Shaping a minibinder against a folate-pathway kinase

An aspartate on a strand, with histidine, arginine and phenylalanine nearby, marks this site on 2-amino-4-hydroxy-6-hydroxymethyldihydropteridine diphosphokinase from the Terrabacteria group. The binder is a 63-residue helical miniprotein. Nothing here is tested at the bench: structures and binding outcomes alike are computed.

Target sequence: MTKAYLSLGSNMGDRAYHLREALRLLNQVEGIEVRDVSPIYDTAPIGYTDQNAFLNLCASVETTLSAHDLLYHCLDVEQQLHRVRKIHWGPRTCDIDIILYGEEQIQDDELTVPHPRMEERAFVLVPLQDIAPDAIEPKTQRRVGDIPVPDDRVQRTDS

Starting binder: MKIDEQIRRAYLYLKDKLRWDGEPLTEEEEEAMEIYFAWQRTNGNLSDEIMERFAKLYRKIMR

This is the structural model for those sequences.
């Protein structure tokens, strides 16, 4: 089994519900077991003030799946949540990104792990550090807890 | 690259633009996202007209 770390975000409808439902759907997949789940964080939209804010969390999973098979199940969960919405509400119900897949480094047309932007945003690093301060970022061999957090605004929501 | 791969790559790029860059999608980008979800829902069974439209969108978006 491999421990992977996911970042989940939702900016439309009942955002917390979509995050919880995404985790529930992931946990139903054979070969995926959701373990630790961070608090939910509210973030202001970056660059545009007229968008709904994202709610964000990180979760750890134990998996027997390859990184690509894990990706395809994450995409399927996103699609399932899109189908539950009314058709003309747009495509942005819940986003799931793989941040780390064990200590592997992967780069191809569909998947880059560690996520190339994981250090750019507090909405990833803050919840990730909540659940995995001792996880190793394999490109530089740093502990996740030691990676400097950007000065973005995030606010814990208690849920 | 195969059209299936292009559809998935465009979706992944547009997800990243929206969430990680914080940029709203254009009307054409929204259209490409909806084609992705239709492609998923139909298991890749989209009309030739829609696939041709997507090819035009892909060139514009990914260039």

The binder's first helix presents Lys15, Arg19 and Trp20 to that aspartate, the target's Asp97, while its second helix lies against target Gln79 and His82. Each round makes one or more swaps in the current lead, the best binder so far, and is judged against it.

Round 1. Q: Which way does Trp20→Tyr shift predicted affinity? A: Upward, and this becomes the current lead. On the first helix, tryptophan packs against target Asp97, Ile99, His115, Arg117, Met118, Arg121, Phe123 and Val124. Tyrosine retains the packing on His115, Arg117, Phe123 and Val124, along with hydrogen bonds to Asp97 and, through its backbone, Arg121. The smaller ring may fit more comfortably despite touching less.

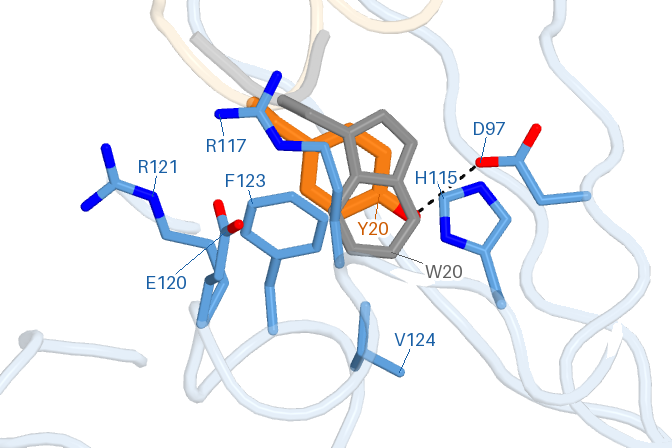
Trp20→Tyr near target Asp97, His115 and Phe123, with the old side chain gray, the new one orange and target residues blue. Each close-up shows one of several predicted models, with close polar atoms joined by dashes; only those that persist from model to model count as bonds in the text.

Round 2. Q: True or false: Arg8→Met with Asp16→Tyr favors binding. A: False; predicted binding is about the same, and the lead stays. On the first helix, Arg8 packs against target Tyr72 and Leu75 and forms a salt bridge with Glu110; methionine only grazes Leu75. Tyr16 keeps a hydrogen bond to target His115, adds packing there and on Arg117, and removes a negative charge near Asp97. Gain and loss may cancel.

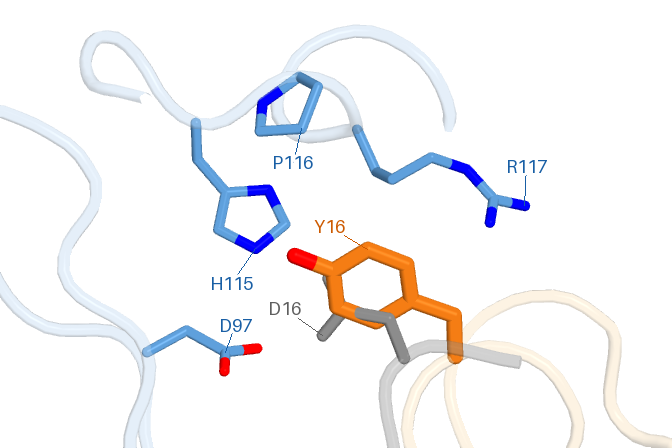
Asp16→Tyr beside target Asp97, His115 and Arg117.

Round 3. Q: Does Arg8→Asp with Phe37→Tyr help or harm? A: It harms predicted binding greatly, leaving no reliable pose. Aspartate would face target Glu110 with a like charge, a plausible cause. But Phe37, which rests on target Gln79 and His82 from the second helix, also changes, so neither swap alone takes the blame.

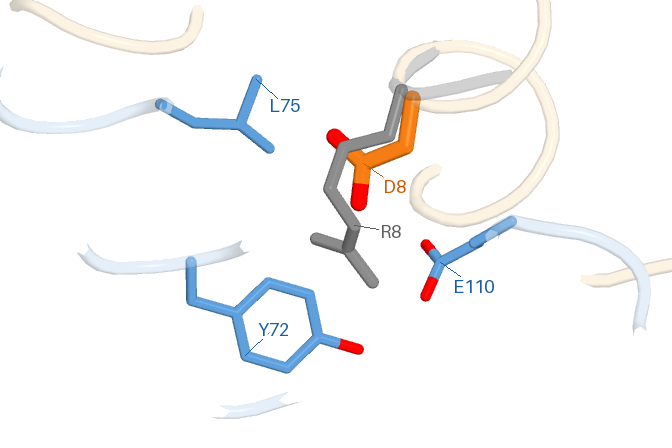
Arg8→Asp overlaid on the earlier pose, near target Tyr72, Leu75 and Glu110.

Round 4. Q: With Tyr11→Gln, would binding suffer? A: Yes, severely, in a prediction that cannot place the binder with confidence. Tyr11, on the first helix, packs against target Leu75 and hydrogen-bonds to Glu78. Glutamine can form hydrogen bonds too, but probably lacks the reach and flat surface to do both jobs.

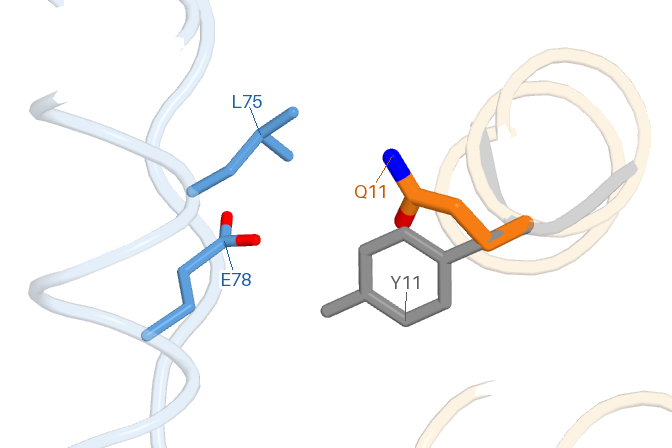
Tyr11→Gln overlaid on the earlier pose, near target Leu75 and Glu78.

Round 5. Q: What is the binding consequence of Tyr36→Leu? A: Much weaker predicted binding. This second-helix tyrosine only brushes target Leu75; leucine makes no lasting contact, and binder Leu12 loses its packing on target Glu110. Such small changes hardly explain the drop. Perhaps the ring braces the binder's own helices.

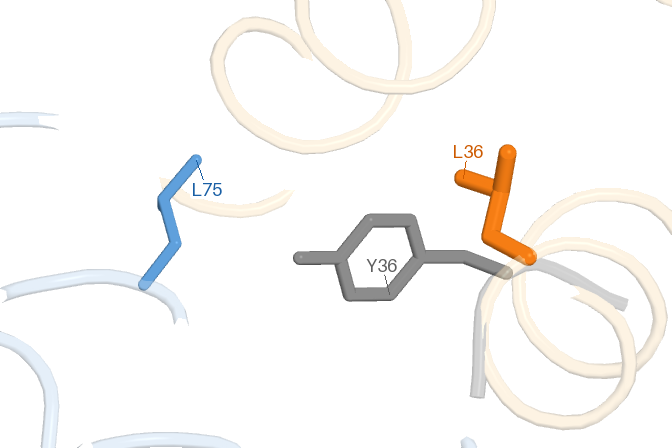
Tyr36→Leu beside target Leu75.

Round 6. Q: Where does affinity go with Tyr11→Trp and Lys15→Arg? A: Sharply down in the model, with no dependable pose. Lys15, on the first helix, bridges target Glu78 and Asp97, packs on Asp95 and hydrogen-bonds to the Ile96 backbone. Arginine preserves the charge and tryptophan the aromatic character, but both are bulkier, and either might crowd the site.

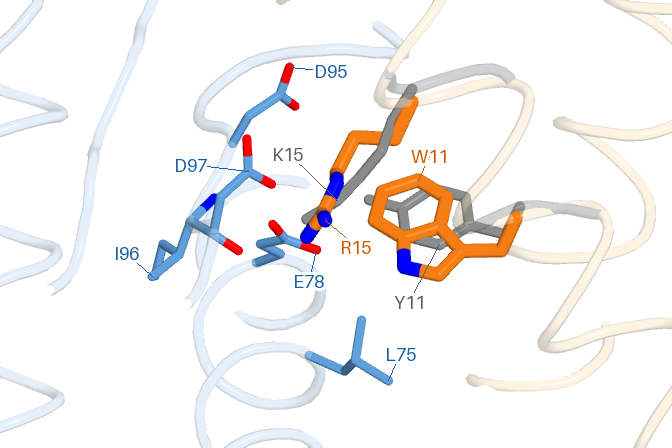
Tyr11→Trp and Lys15→Arg overlaid on the earlier pose, near target Leu75, Glu78 and Asp97.

Round 7. Q: True or false: Lys15→Val with Leu25→Gln favors binding. A: False; predicted binding is far poorer, and the pose is uncertain. Valine cannot supply lysine's salt bridges to target Glu78 and Asp97. Leu25, in a binder loop, has no stable target contact, so the lysine is the likelier cause, though an effect on the fold remains possible.

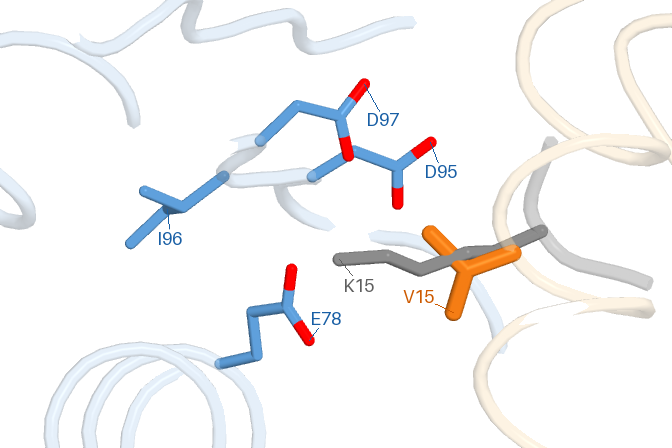
Lys15→Val overlaid on the earlier pose, near target Glu78, Asp95 and Asp97.

Round 8. Q: Is Tyr20→Phe with Gln40→Met a help or a harm? A: Neither, by prediction, so the lead stands. Phenylalanine loses the hydrogen bond to target Asp97 but keeps the ring packing. On the second helix, methionine rests on target Gln79 as glutamine does, and binder Glu34 gains a salt bridge to target Arg85. The hydroxyl looks dispensable, unless the other changes compensate.

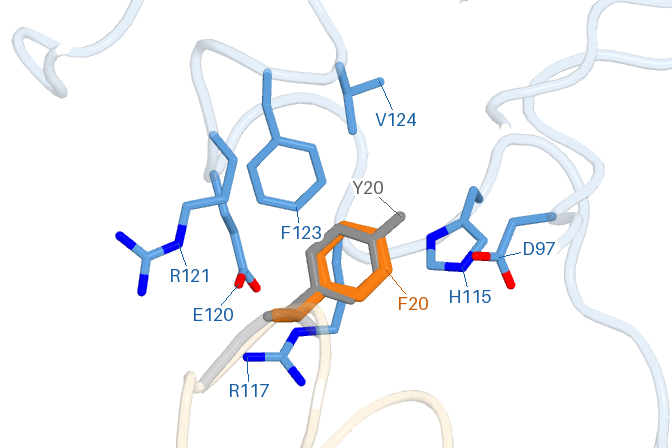
Tyr20→Phe among target Asp97, His115, Arg117 and Phe123.

Round 9. Q: Would binding suffer under Met1→Gln, Arg8→Gln, Met33→Ile and Arg41→Lys? A: Yes, it is predicted to suffer badly, and no trustworthy pose emerges. In the lead, Met1 packs on target Asp109, Arg8 pairs with Glu110, Met33 packs on Arg92 and Arg41 skims Gln79. Arg8 has the most to lose, but the four effects cannot be separated.

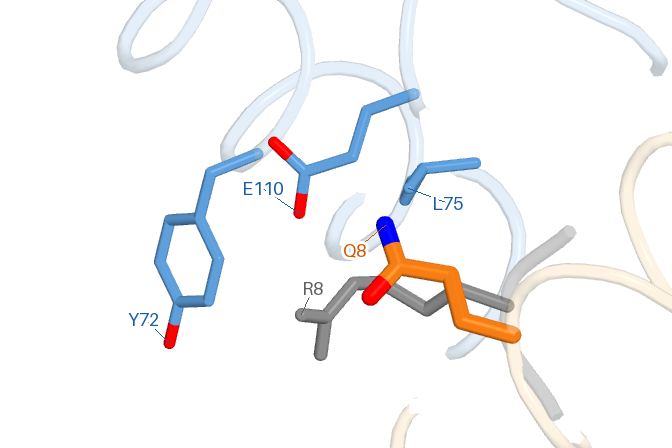
Arg8→Gln near target Tyr72, Leu75 and Glu110.

Round 10. Q: How would you sum up Lys15→Asn with Leu18→Glu? A: Greatly reduced predicted binding, without a convincing pose. Asparagine is short and neutral where lysine reaches target Glu78 and Asp97. Glutamate replaces a first-helix leucine that packs on target Arg92, and adds negative charge near an already acidic patch. Either could contribute.

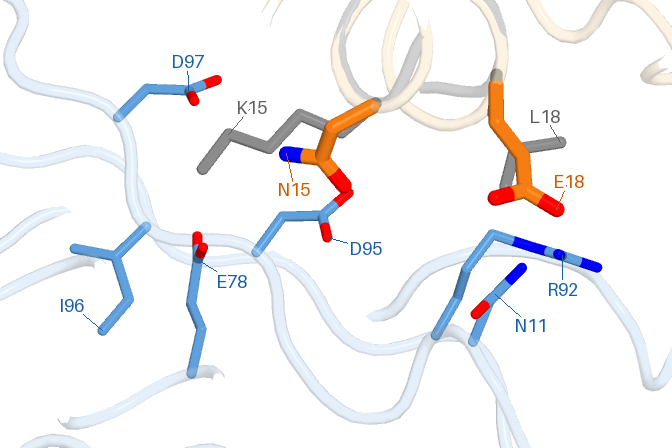
Lys15→Asn and Leu18→Glu overlaid on the earlier pose, near target Glu78, Arg92 and Asp97.

Round 11. Q: In which direction does Arg41→Glu move affinity? A: Upward, the model predicts, making a new lead. Arginine on the second helix scarcely reaches target Gln79. Glutamate hydrogen-bonds to it and forms a salt bridge with target Arg83, while binder Phe37 gains packing on target Arg92. Reversing the charge appears to suit this basic spot.

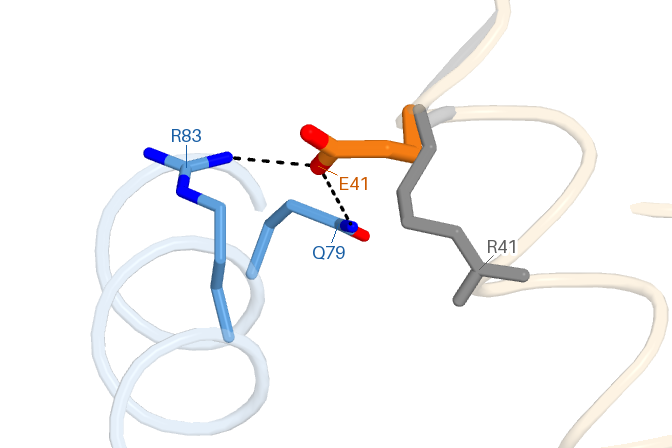
Arg41→Glu beside target Gln79 and Arg83.

Round 12. Q: True or false: Tyr11→Phe, Leu12→Val, Leu18→Phe and Arg19→Ala together favor binding. A: False; predicted binding falls steeply, and the pose is unresolved. Arg19 forms a salt bridge with target Asp97, hydrogen-bonds to Ser7, Asn56 and the backbone of Ser7 and Leu8, and packs on Phe54 and Phe123. Alanine cannot sustain that network. Yet Tyr11 also loses its hydroxyl, and the leucines touching target Glu110, Phe54 and Arg92 change shape, so the cause is not isolated.

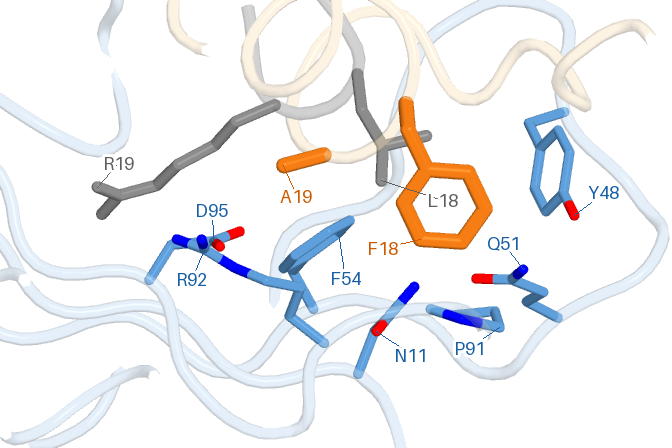
Arg19→Ala and Leu18→Phe near target Phe54, Arg92 and Asp95.

Round 13. Q: Plainly, does Arg8→Asn help or harm? A: It does great harm to predicted binding. Asparagine hydrogen-bonds to target Glu110 but gives up arginine's salt bridge and its packing on Leu75 and Glu110. Since methionine is tolerated in round 2, albeit with a second swap, length may matter here as well as charge.

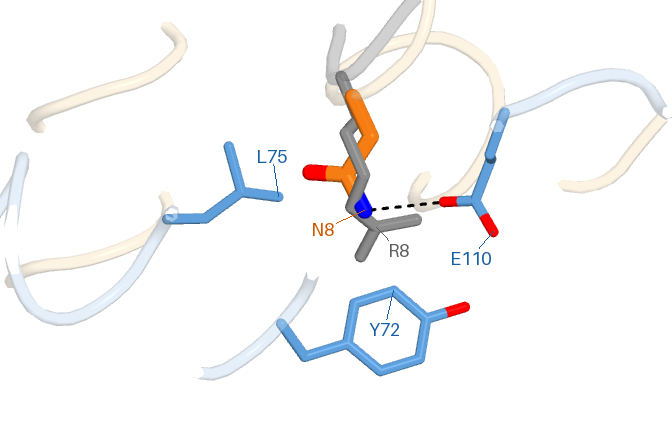
Arg8→Asn near target Tyr72, Leu75 and Glu110.

Round 14. Q: If Met33→Tyr is made, does binding suffer? A: Yes, predicted binding weakens. Both side chains pack on target Arg92, but binder Phe37 loses its own Arg92 contact, and both Phe37 and Glu41 lose hydrogen bonds to target Gln79. The rigid ring may nudge the second helix out of place.

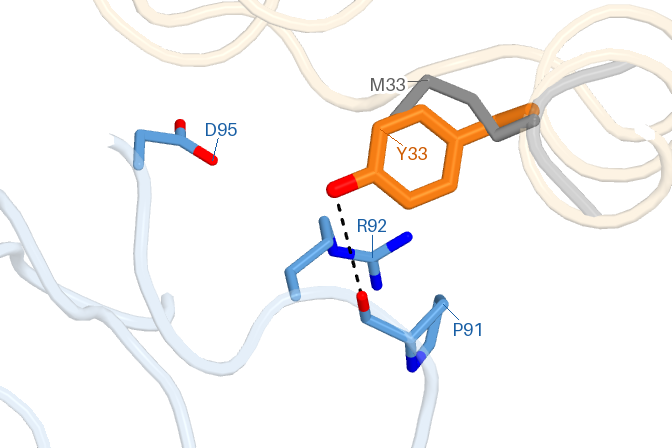
Met33→Tyr beside target Pro91, Arg92 and Asp95.

Round 15. Q: What does Glu41→Thr mean for binding? A: Reduced binding is predicted. Threonine keeps the hydrogen bond to target Gln79 but loses the salt bridge to Arg83, which suggests that the negative charge matters.

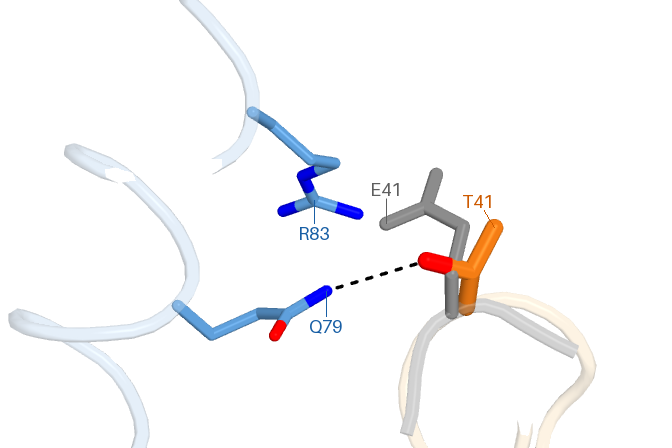
Glu41→Thr beside target Gln79 and Arg83.

Round 16. Q: Which way do Asp4→Ala, Arg9→Val, Gln40→Met and Glu41→Asp shift affinity? A: Upward in the prediction, and all four enter the lead. On the first helix, Val9 packs on target Asp109 and Glu110, where arginine only grazes Asp109; position 4 stays out of contact. Met40 still rests on target Gln79, and Asp41 preserves the bonds to Gln79 and Arg83. Binder Leu12 gains target Leu71, while Glu5 comes close to the like-charged target Glu110. The added packing may help, but the credit cannot be assigned.

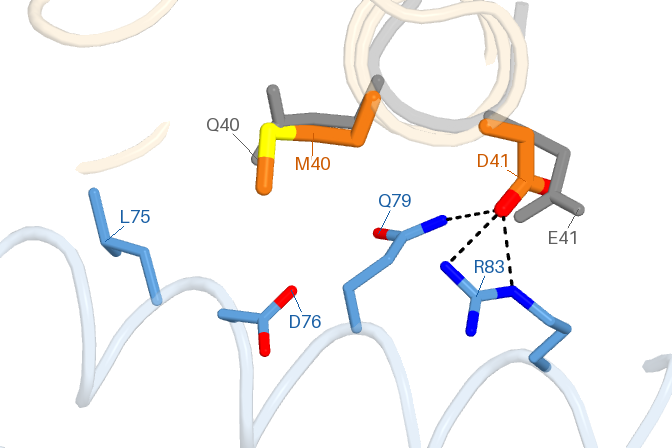
Glu41→Asp and Gln40→Met near target Leu75, Gln79 and Arg83.

Round 17. Q: True or false: Glu5→Thr with Ile7→Leu favors binding. A: True, as modelled, and both first-helix swaps are carried forward. Threonine replaces a like-charge encounter with a hydrogen bond to target Glu110, while still packing on it. Binder Glu34 also gains contact with target Trp89. Position 7 has no lasting target contact either way, so relieved repulsion is the likelier, though unisolated, explanation.

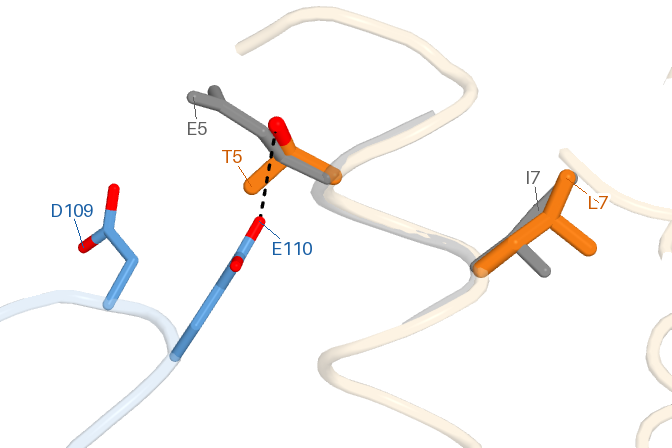
Glu5→Thr and Ile7→Leu near target Asp109 and Glu110.

Round 18. Q: Does Phe37→Glu help or hurt? A: Neither, really; predicted binding holds and the lead is unchanged. Packing on target His82 and Arg92 disappears, as does a backbone hydrogen bond to Gln79. Instead, binder Glu37 and Glu30 lean on target Trp89, which may compensate.

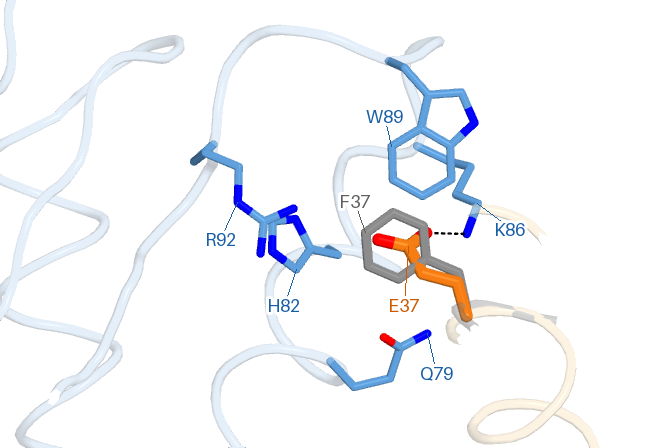
Phe37→Glu among target Gln79, His82, Trp89 and Arg92.

Round 19. Q: Would binding suffer with Arg8→Met, Tyr20→Leu, Asp21→Gly and Phe37→Met? A: Yes, heavily, according to the model, so the lead stays. Leu20 leaves the ring's pocket and merely brushes target Ile46. Gly21 loses a salt bridge to target Arg117, and Met8 loses one to Glu110, though it packs there and on Leu71. Met37 contacts target Gln79, His82 and Trp89. Since positions 8 and 37 have tolerated change, suspicion falls on 20 and 21.

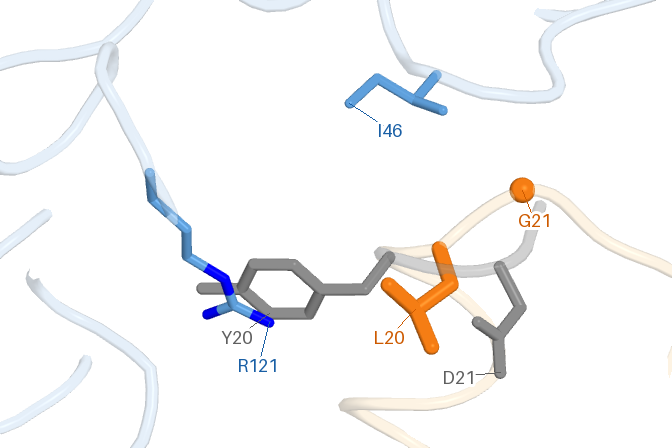
Tyr20→Leu and Asp21→Gly near target Ile46 and Arg121, with the old binder overlaid on the new pose.

The best design overall comes from round 17. It carries Asp4→Ala, Glu5→Thr, Ile7→Leu, Arg9→Val, Trp20→Tyr, Gln40→Met and Arg41→Asp, and is predicted to bind far better than the start, with a confidently modelled interface.

Final binder: MKIATQLRVAYLYLKDKLRYDGEPLTEEEEEAMEIYFAWMDTNGNLSDEIMERFAKLYRKIMR

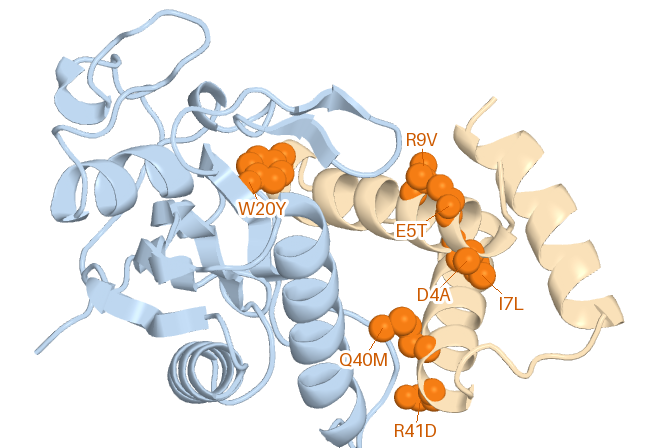
The final complex, with the target pale blue, the binder pale orange and side chains that differ from the start as orange spheres.

What does this target want? The predictions favor a first helix that meets target Glu78 and Asp97 with Lys15 and Arg19, although neither is ever swapped alone. They favor tyrosine at binder position 11 against target Leu75 and Glu78, and a single aromatic ring at 20 against target His115, Arg117, Phe123 and Val124, with Asp21 pairing with Arg117. Near target Glu110, they favor a long side chain such as arginine at 8 and, more tentatively, small neutral ones at 5 and 9.

On the second helix, the predictions favor an acid at 41 facing target Arg83, along with keeping Met33 and Tyr36; positions 37 and 40 look more forgiving. They argue against short polar residues at 8, acids beside target Glu110, extra bulk at 33, and disturbing the cluster of Tyr11, Lys15 and Arg19.